# Designing a minibinder against SdhE

The target was the FAD assembly factor SdhE from Alphaproteobacteria, modelled with this sequence: MEAGMSDELETIRRKLRFRSLRRGTKESDLVIGGFADLHLQDLSKEQLRQFEELLDENDQDVLSWVINMTPPPDRFDCGVLEMMRDFKKNL

The starting design was a 73-residue minibinder: SIRDRVYEILQKKRRGFDVKEEFYNYFKSLGVSEKKAKELVDLLKYVPVPSDEAISQTASLLARDIREVLANQ

Predicted starting complex, target first:
Amino acid sequence: MEAGMSDELETIRRKLRFRSLRRGTKESDLVIGGFADLHLQDLSKEQLRQFEELLDENDQDVLSWVINMTPPPDRFDCGVLEMMRDFKKNL
Amino acid sequence: SIRDRVYEILQKKRRGFDVKEEFYNYFKSLGVSEKKAKELVDLLKYVPVPSDEAISQTASLLARDIREVLANQ
Repeated sequence: MEAGMSDELETIRRKLRFRSLRRGTKESDLVIGGFADLHLQDLSKEQLRQFEELLDENDQDVLSWVINMTPPPDRFDCGVLEMMRDFKKNL
Repeated sequence: SIRDRVYEILQKKRRGFDVKEEFYNYFKSLGVSEKKAKELVDLLKYVPVPSDEAISQTASLLARDIREVLANQ
């Protein structure tokens, strides 16, 4: 086990947790923030990268993809988005 | 407590004060290494401070991060 790699991963998780906090609407706080609160510890490095890219997008676009109102761009047809869909269903 | 001290400093950030040095010095006083203290200070750019409720929530999360860092170094 590489202490530097595990340490770097945890730094990324802390950044993304704060980025997920208080997105500016009640729905985005519940879905995006809630997903991060529950799942961020369990995401792999690649999944964290995918999640970070989602956080760079407009929250209403992300929410529309999560509820299947609009199709996501191909780059977001990914396992993390599917996990967010499952999270939203169980709210 | 760590949470209460972080809360106080975040209230200064909400009022517009630059709190980077105060947080750095506080982290160091707790025994956080220089490297980790700088990493924690870098997180401040992502820390929302729009309300007392947001600061309370953030203080709890940051206190947890501090305790995890201390436990692992």

The site was a largely helical stretch of the target, where hydrophobic F18 sat among positively charged R14, K15, R17 and R19. The target's D7, E10 and T11 lay at one end, and a loop carrying L21 and R22 lay at the other. The binder faced it with helices 3 and 4 and the loop between them.

All structures and binding changes here came from computer prediction, and none was measured. Each variant was built on the best design so far, called the baseline, and residues belong to the binder unless assigned to the target.

1. The predicted consequence of Q57->W was weaker binding. In helix 4, Q57 had rested against target L21. With tryptophan there, the binder could not be placed reliably, so no new contacts were available to explain the loss.

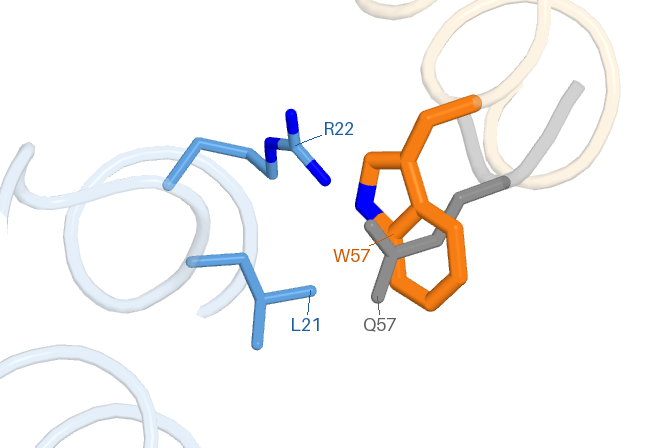
Q57->W beside target L21 and R22, with the old side chain gray, the new one orange and target residues blue. These views use one predicted model apiece and draw its polar contacts as dashes; some don't hold up in repeat predictions, and the text doesn't count them.

2. With E8->S included, the binder was expected to track the baseline closely. Neither side chain at this helix 1 position made steady contact with the target, which probably explains the tolerance, although L61 lost its packing against target R17. The replacement was not kept.

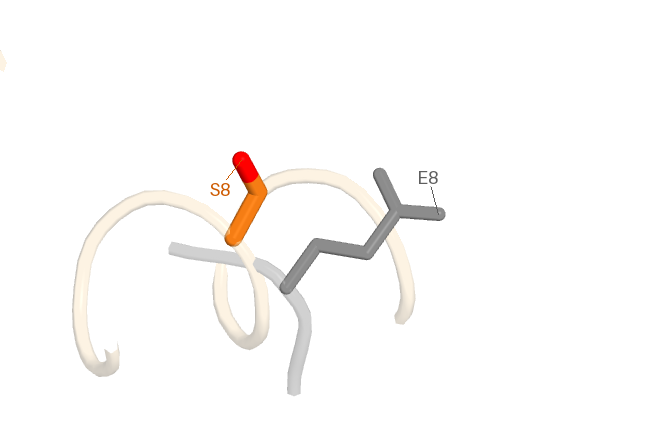
E8->S, with no target residue near enough to show.

3. When the binder took on E39->G, the result was essentially no change in predicted binding. In helix 3, E39 had hydrogen-bonded to target T11 while sitting near the like charge of target D7. Glycine did neither, so losing an attraction and a repulsion may have balanced out. The baseline retained E39.

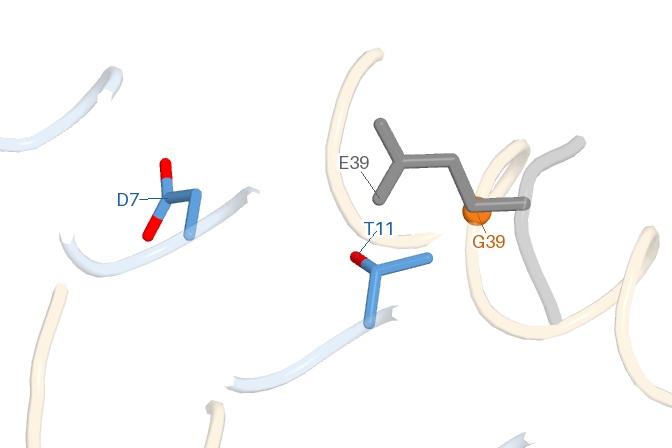
E39->G near target D7 and T11.

4. The consequence of K36->L was much weaker modelled binding. K36, in helix 3, had formed a salt bridge with target D7, despite lying near positive target R14. Leucine cannot make that bridge, a plausible cause of the loss, though the variant's placement was too uncertain to confirm it.

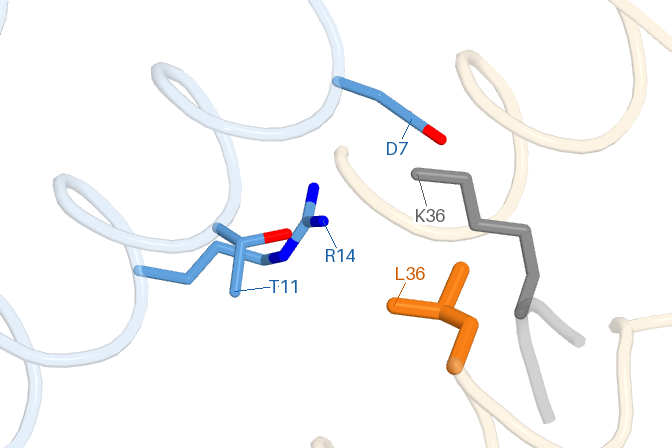
K36->L with target D7, T11 and R14.

5. As long as it carried V69->A, the binder was predicted to fall far short of the baseline. V69, in helix 4, had only grazed target R14, and the alanine variant gave no dependable arrangement of the complex. So faint a contact did not explain so large a drop.

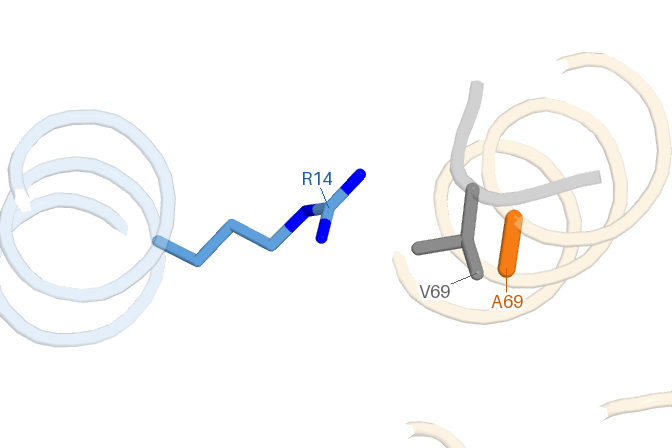
V69->A beside target R14.

6. Taking on R64->K brought an improvement in predicted binding, and this variant became the baseline. Both side chains at this helix 4 position put a positive charge near target R17. Lysine may have fitted that neighborhood more easily, but the contacts showed no difference.

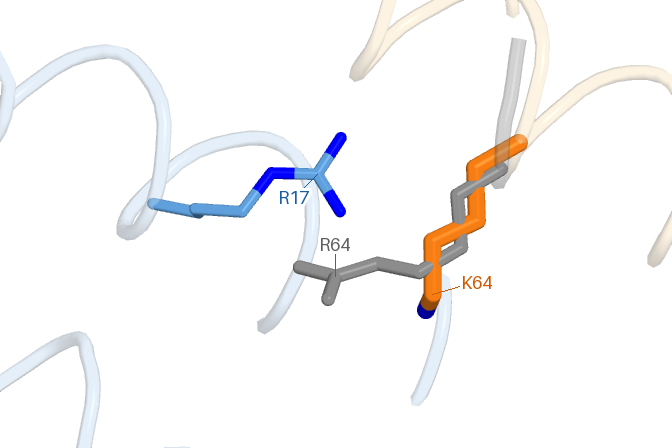
R64->K beside target R17.

7. The computed effect of L62->Y was weakened binding. Tyrosine in helix 4 still lay against target F18, as leucine had, but A54 lost its packing with target R22 and E68 lost its salt bridge to target R14. The larger ring may have nudged the helix out of position.

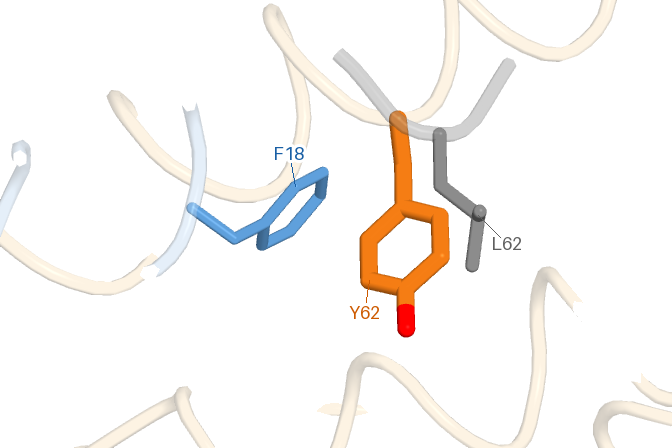
L62->Y next to target F18.

8. With T58->A in place, the binder was expected to outbind the baseline, and the replacement was carried forward. In the baseline, this helix 4 threonine only brushed target F18 and L21, and alanine brushed just F18. Packing was also lost between L43 and target F18, and between P48 and target R22, so the contacts did not explain the gain. Alanine's greater preference for helices was one possible reason.

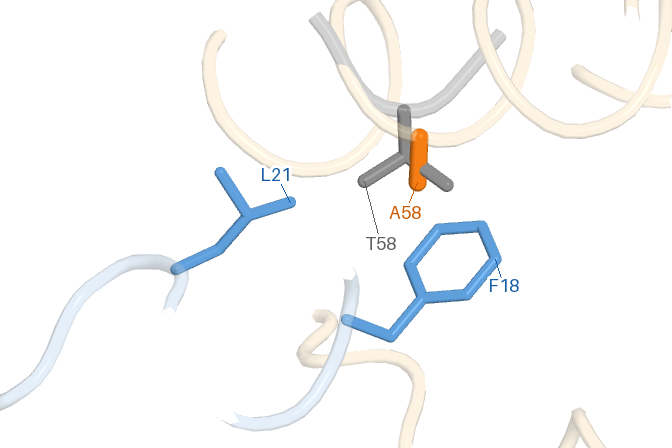
T58->A with target F18 and L21.

9. When the updated baseline took on Q57->W, the result was a large loss of predicted binding. Tryptophan kept glutamine's packing against target L21 and also reached target D37. The added contact did not account for the drop, but both tries suggested that a bulky ring suited this position poorly.

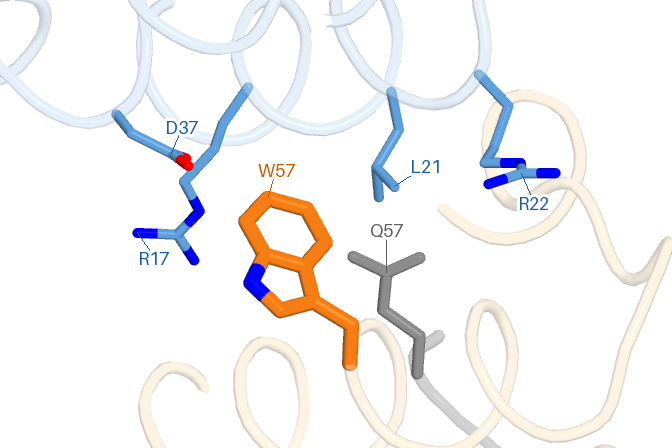
Q57->W among target R17, L21, R22 and D37.

10. The predicted consequence of N25->D + P48->K was stronger binding, and both replacements entered the baseline. Position 25, in helix 2, had no steady target contact before or after. In the loop, proline had scarcely reached target R22, whereas lysine lay against it and hydrogen-bonded to the backbone of target L21. Y46 also gained packing against target F18. The loop looked the likelier source of the gain, but this variant could not separate the replacements.

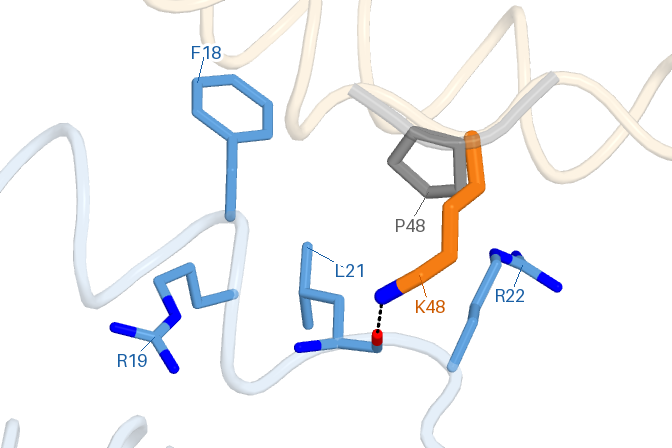
P48->K with target F18, R19, L21 and R22.

11. With Q57->D included, the binder was predicted to underperform the baseline. Q57 had by now formed a hydrogen bond to target R22. Aspartate made a salt bridge there instead and packed against target L21, while Y46 lost its contact with target F18. Its shorter reach may have forced a shift that outweighed the charge pairing.

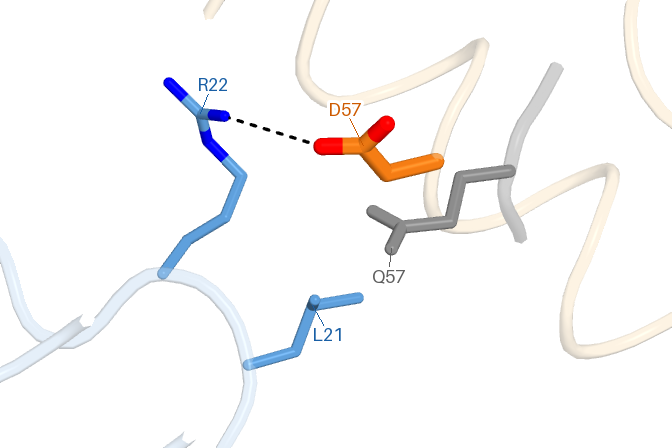
Q57->D near target L21 and R22.

12. Adopting K28->R + K48->P resulted in a loss of modelled binding. Position 28, in helix 2, had no lasting target contact either way. Proline only skimmed target L21 and R22, giving up lysine's hydrogen bond. A salt bridge from K35 to target D7 also disappeared, as did Y46's packing against target F18. Neither replacement could be blamed alone on this evidence.

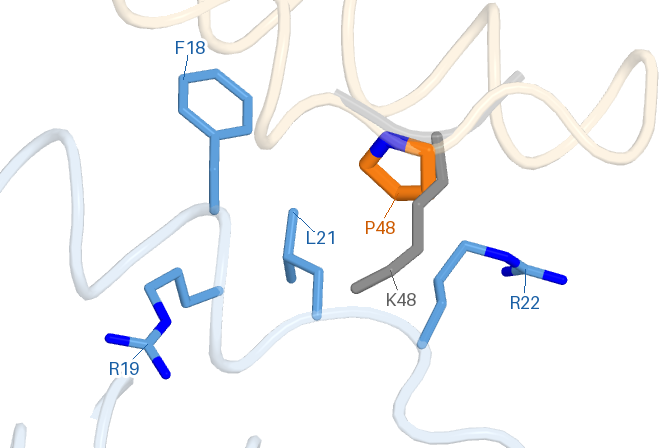
K48->P with target F18, R19, L21 and R22.

13. The consequence of K48->P alone was weaker predicted binding. Proline packed against target R22 but had no hydrogen to donate to the backbone of target L21, and the same K35 and Y46 contacts vanished. Because D25 remained, this reversal isolated a benefit from K48.

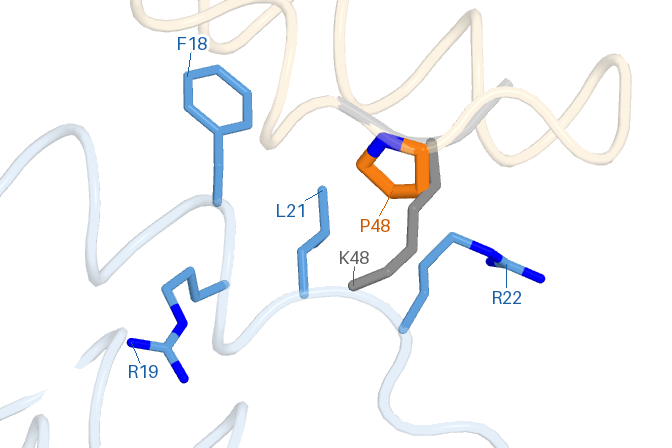
K48->P beside target F18, R19, L21 and R22.

14. With K38->E present, the binder was expected to stay level with the baseline. Neither residue at this helix 3 position steadily engaged the target. K35 lost its bridge to target D7, suggesting that this pairing contributed little by itself. The baseline kept K38.

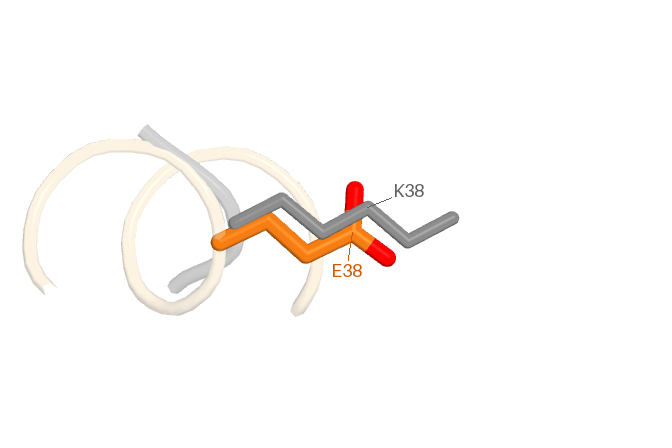
K38->E, with no target residue close enough to draw.

15. When the binder took on D65->A, predicted binding fell sharply. From helix 4, D65 had packed against target R14 and formed salt bridges with target R14 and R17. Alanine merely grazed that R14, and K48 lost its hold on target L21 and R22. The aspartate therefore seemed to position the binder across the whole site.

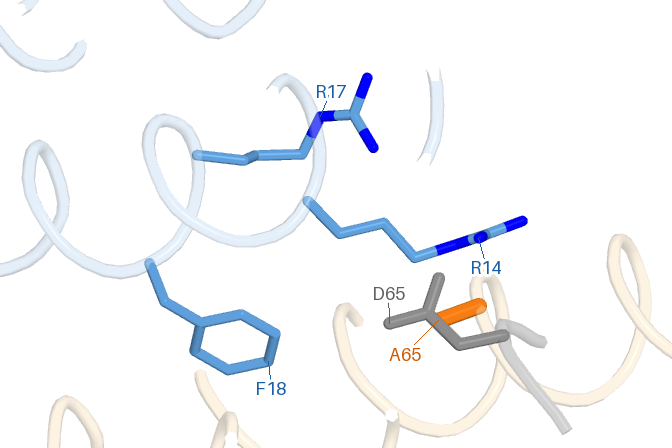
D65->A with target R14, R17 and F18.

16. The modelled effect of K48->W was weakened binding. Tryptophan preserved the packing against target R22 but lost the hydrogen bond to the backbone of target L21. As with proline, packing alone appeared to be a poor substitute for lysine's flexible reach and hydrogen-bonding tip.

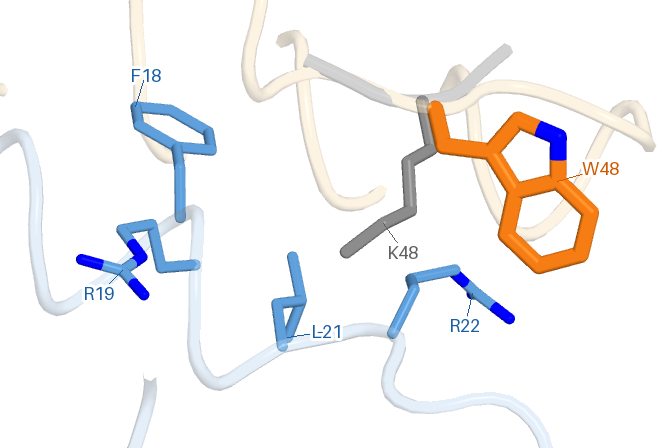
K48->W near target F18, R19, L21 and R22.

17. As long as it carried E68->K, the binder was predicted to trail the baseline. In helix 4, E68 had bridged to target R14 while sitting near negative target E10. Lysine paired with that glutamate instead, and K35 lost its bridge to target D7. Pairing with target R14 apparently mattered more than relieving the repulsion.

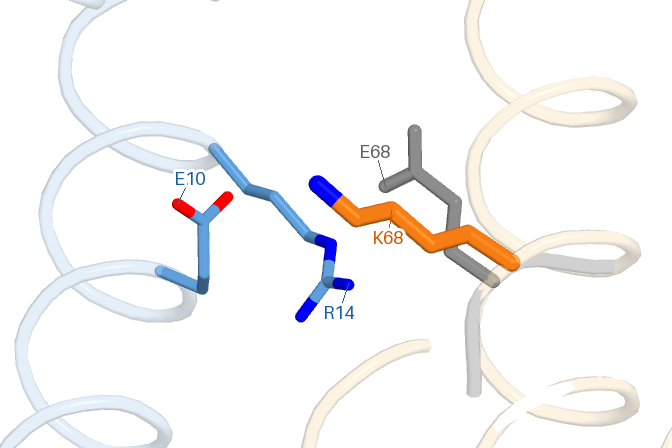
E68->K with target E10 and R14.

18. Taking on D65->E produced a large loss of computed binding. Glutamate packed against target R14 and F18 and still bridged to the former, but missed target R17. E68 lost its bridge to target R14, and K48 let go of target L21 and R22. Since the charge was unchanged, the extra length probably disturbed the fit.

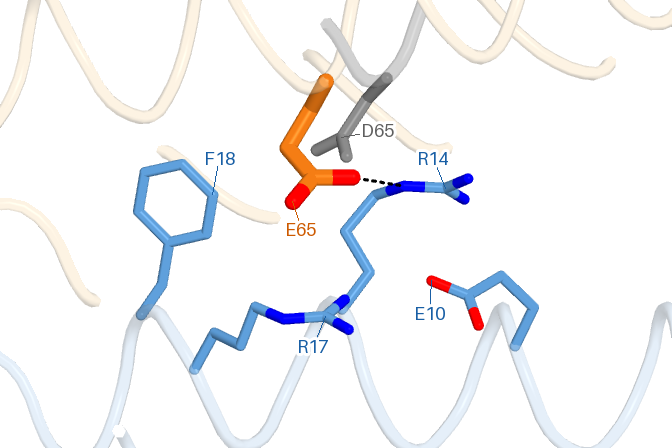
D65->E among target E10, R14, R17 and F18.

The best design carried N25->D + P48->K + T58->A + R64->K and was predicted to bind far better than the start, with a confidently modelled interface: SIRDRVYEILQKKRRGFDVKEEFYDYFKSLGVSEKKAKELVDLLKYVKVPSDEAISQAASLLAKDIREVLANQ

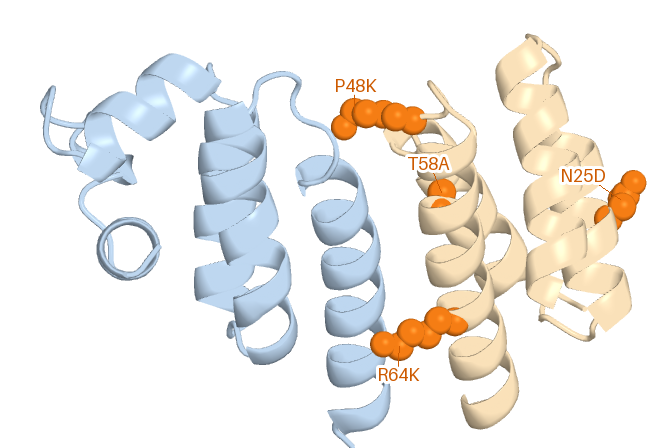
The final complex, with the target pale blue, the binder pale orange and side chains that differ from the start as orange spheres.

Against this target, the predictions favored precisely placed acids facing its R14 and R17: a short aspartate at binder position 65 to reach both, supported by glutamate at 68. They also favored lysine at 36 to pair with target D7, lysine at 48 to hydrogen-bond to the backbone of target L21, and glutamine at 57 beside target R22. Between these polar contacts, Y46, V47, L61 and L62 covered target F18, while L43 lay against target R14 and K15. Alanine at 58 and lysine at 64 were preferred for reasons the contacts left open, and D25 was never tested alone.

The predictions disfavored removing or lengthening the acid at 65, reversing the charge at 68, and introducing large rings at 48, 57 or 62. They also went against leucine at 36, proline at 48, aspartate at 57 and alanine at 69. A new contact was best judged together with whatever it displaced elsewhere in the interface.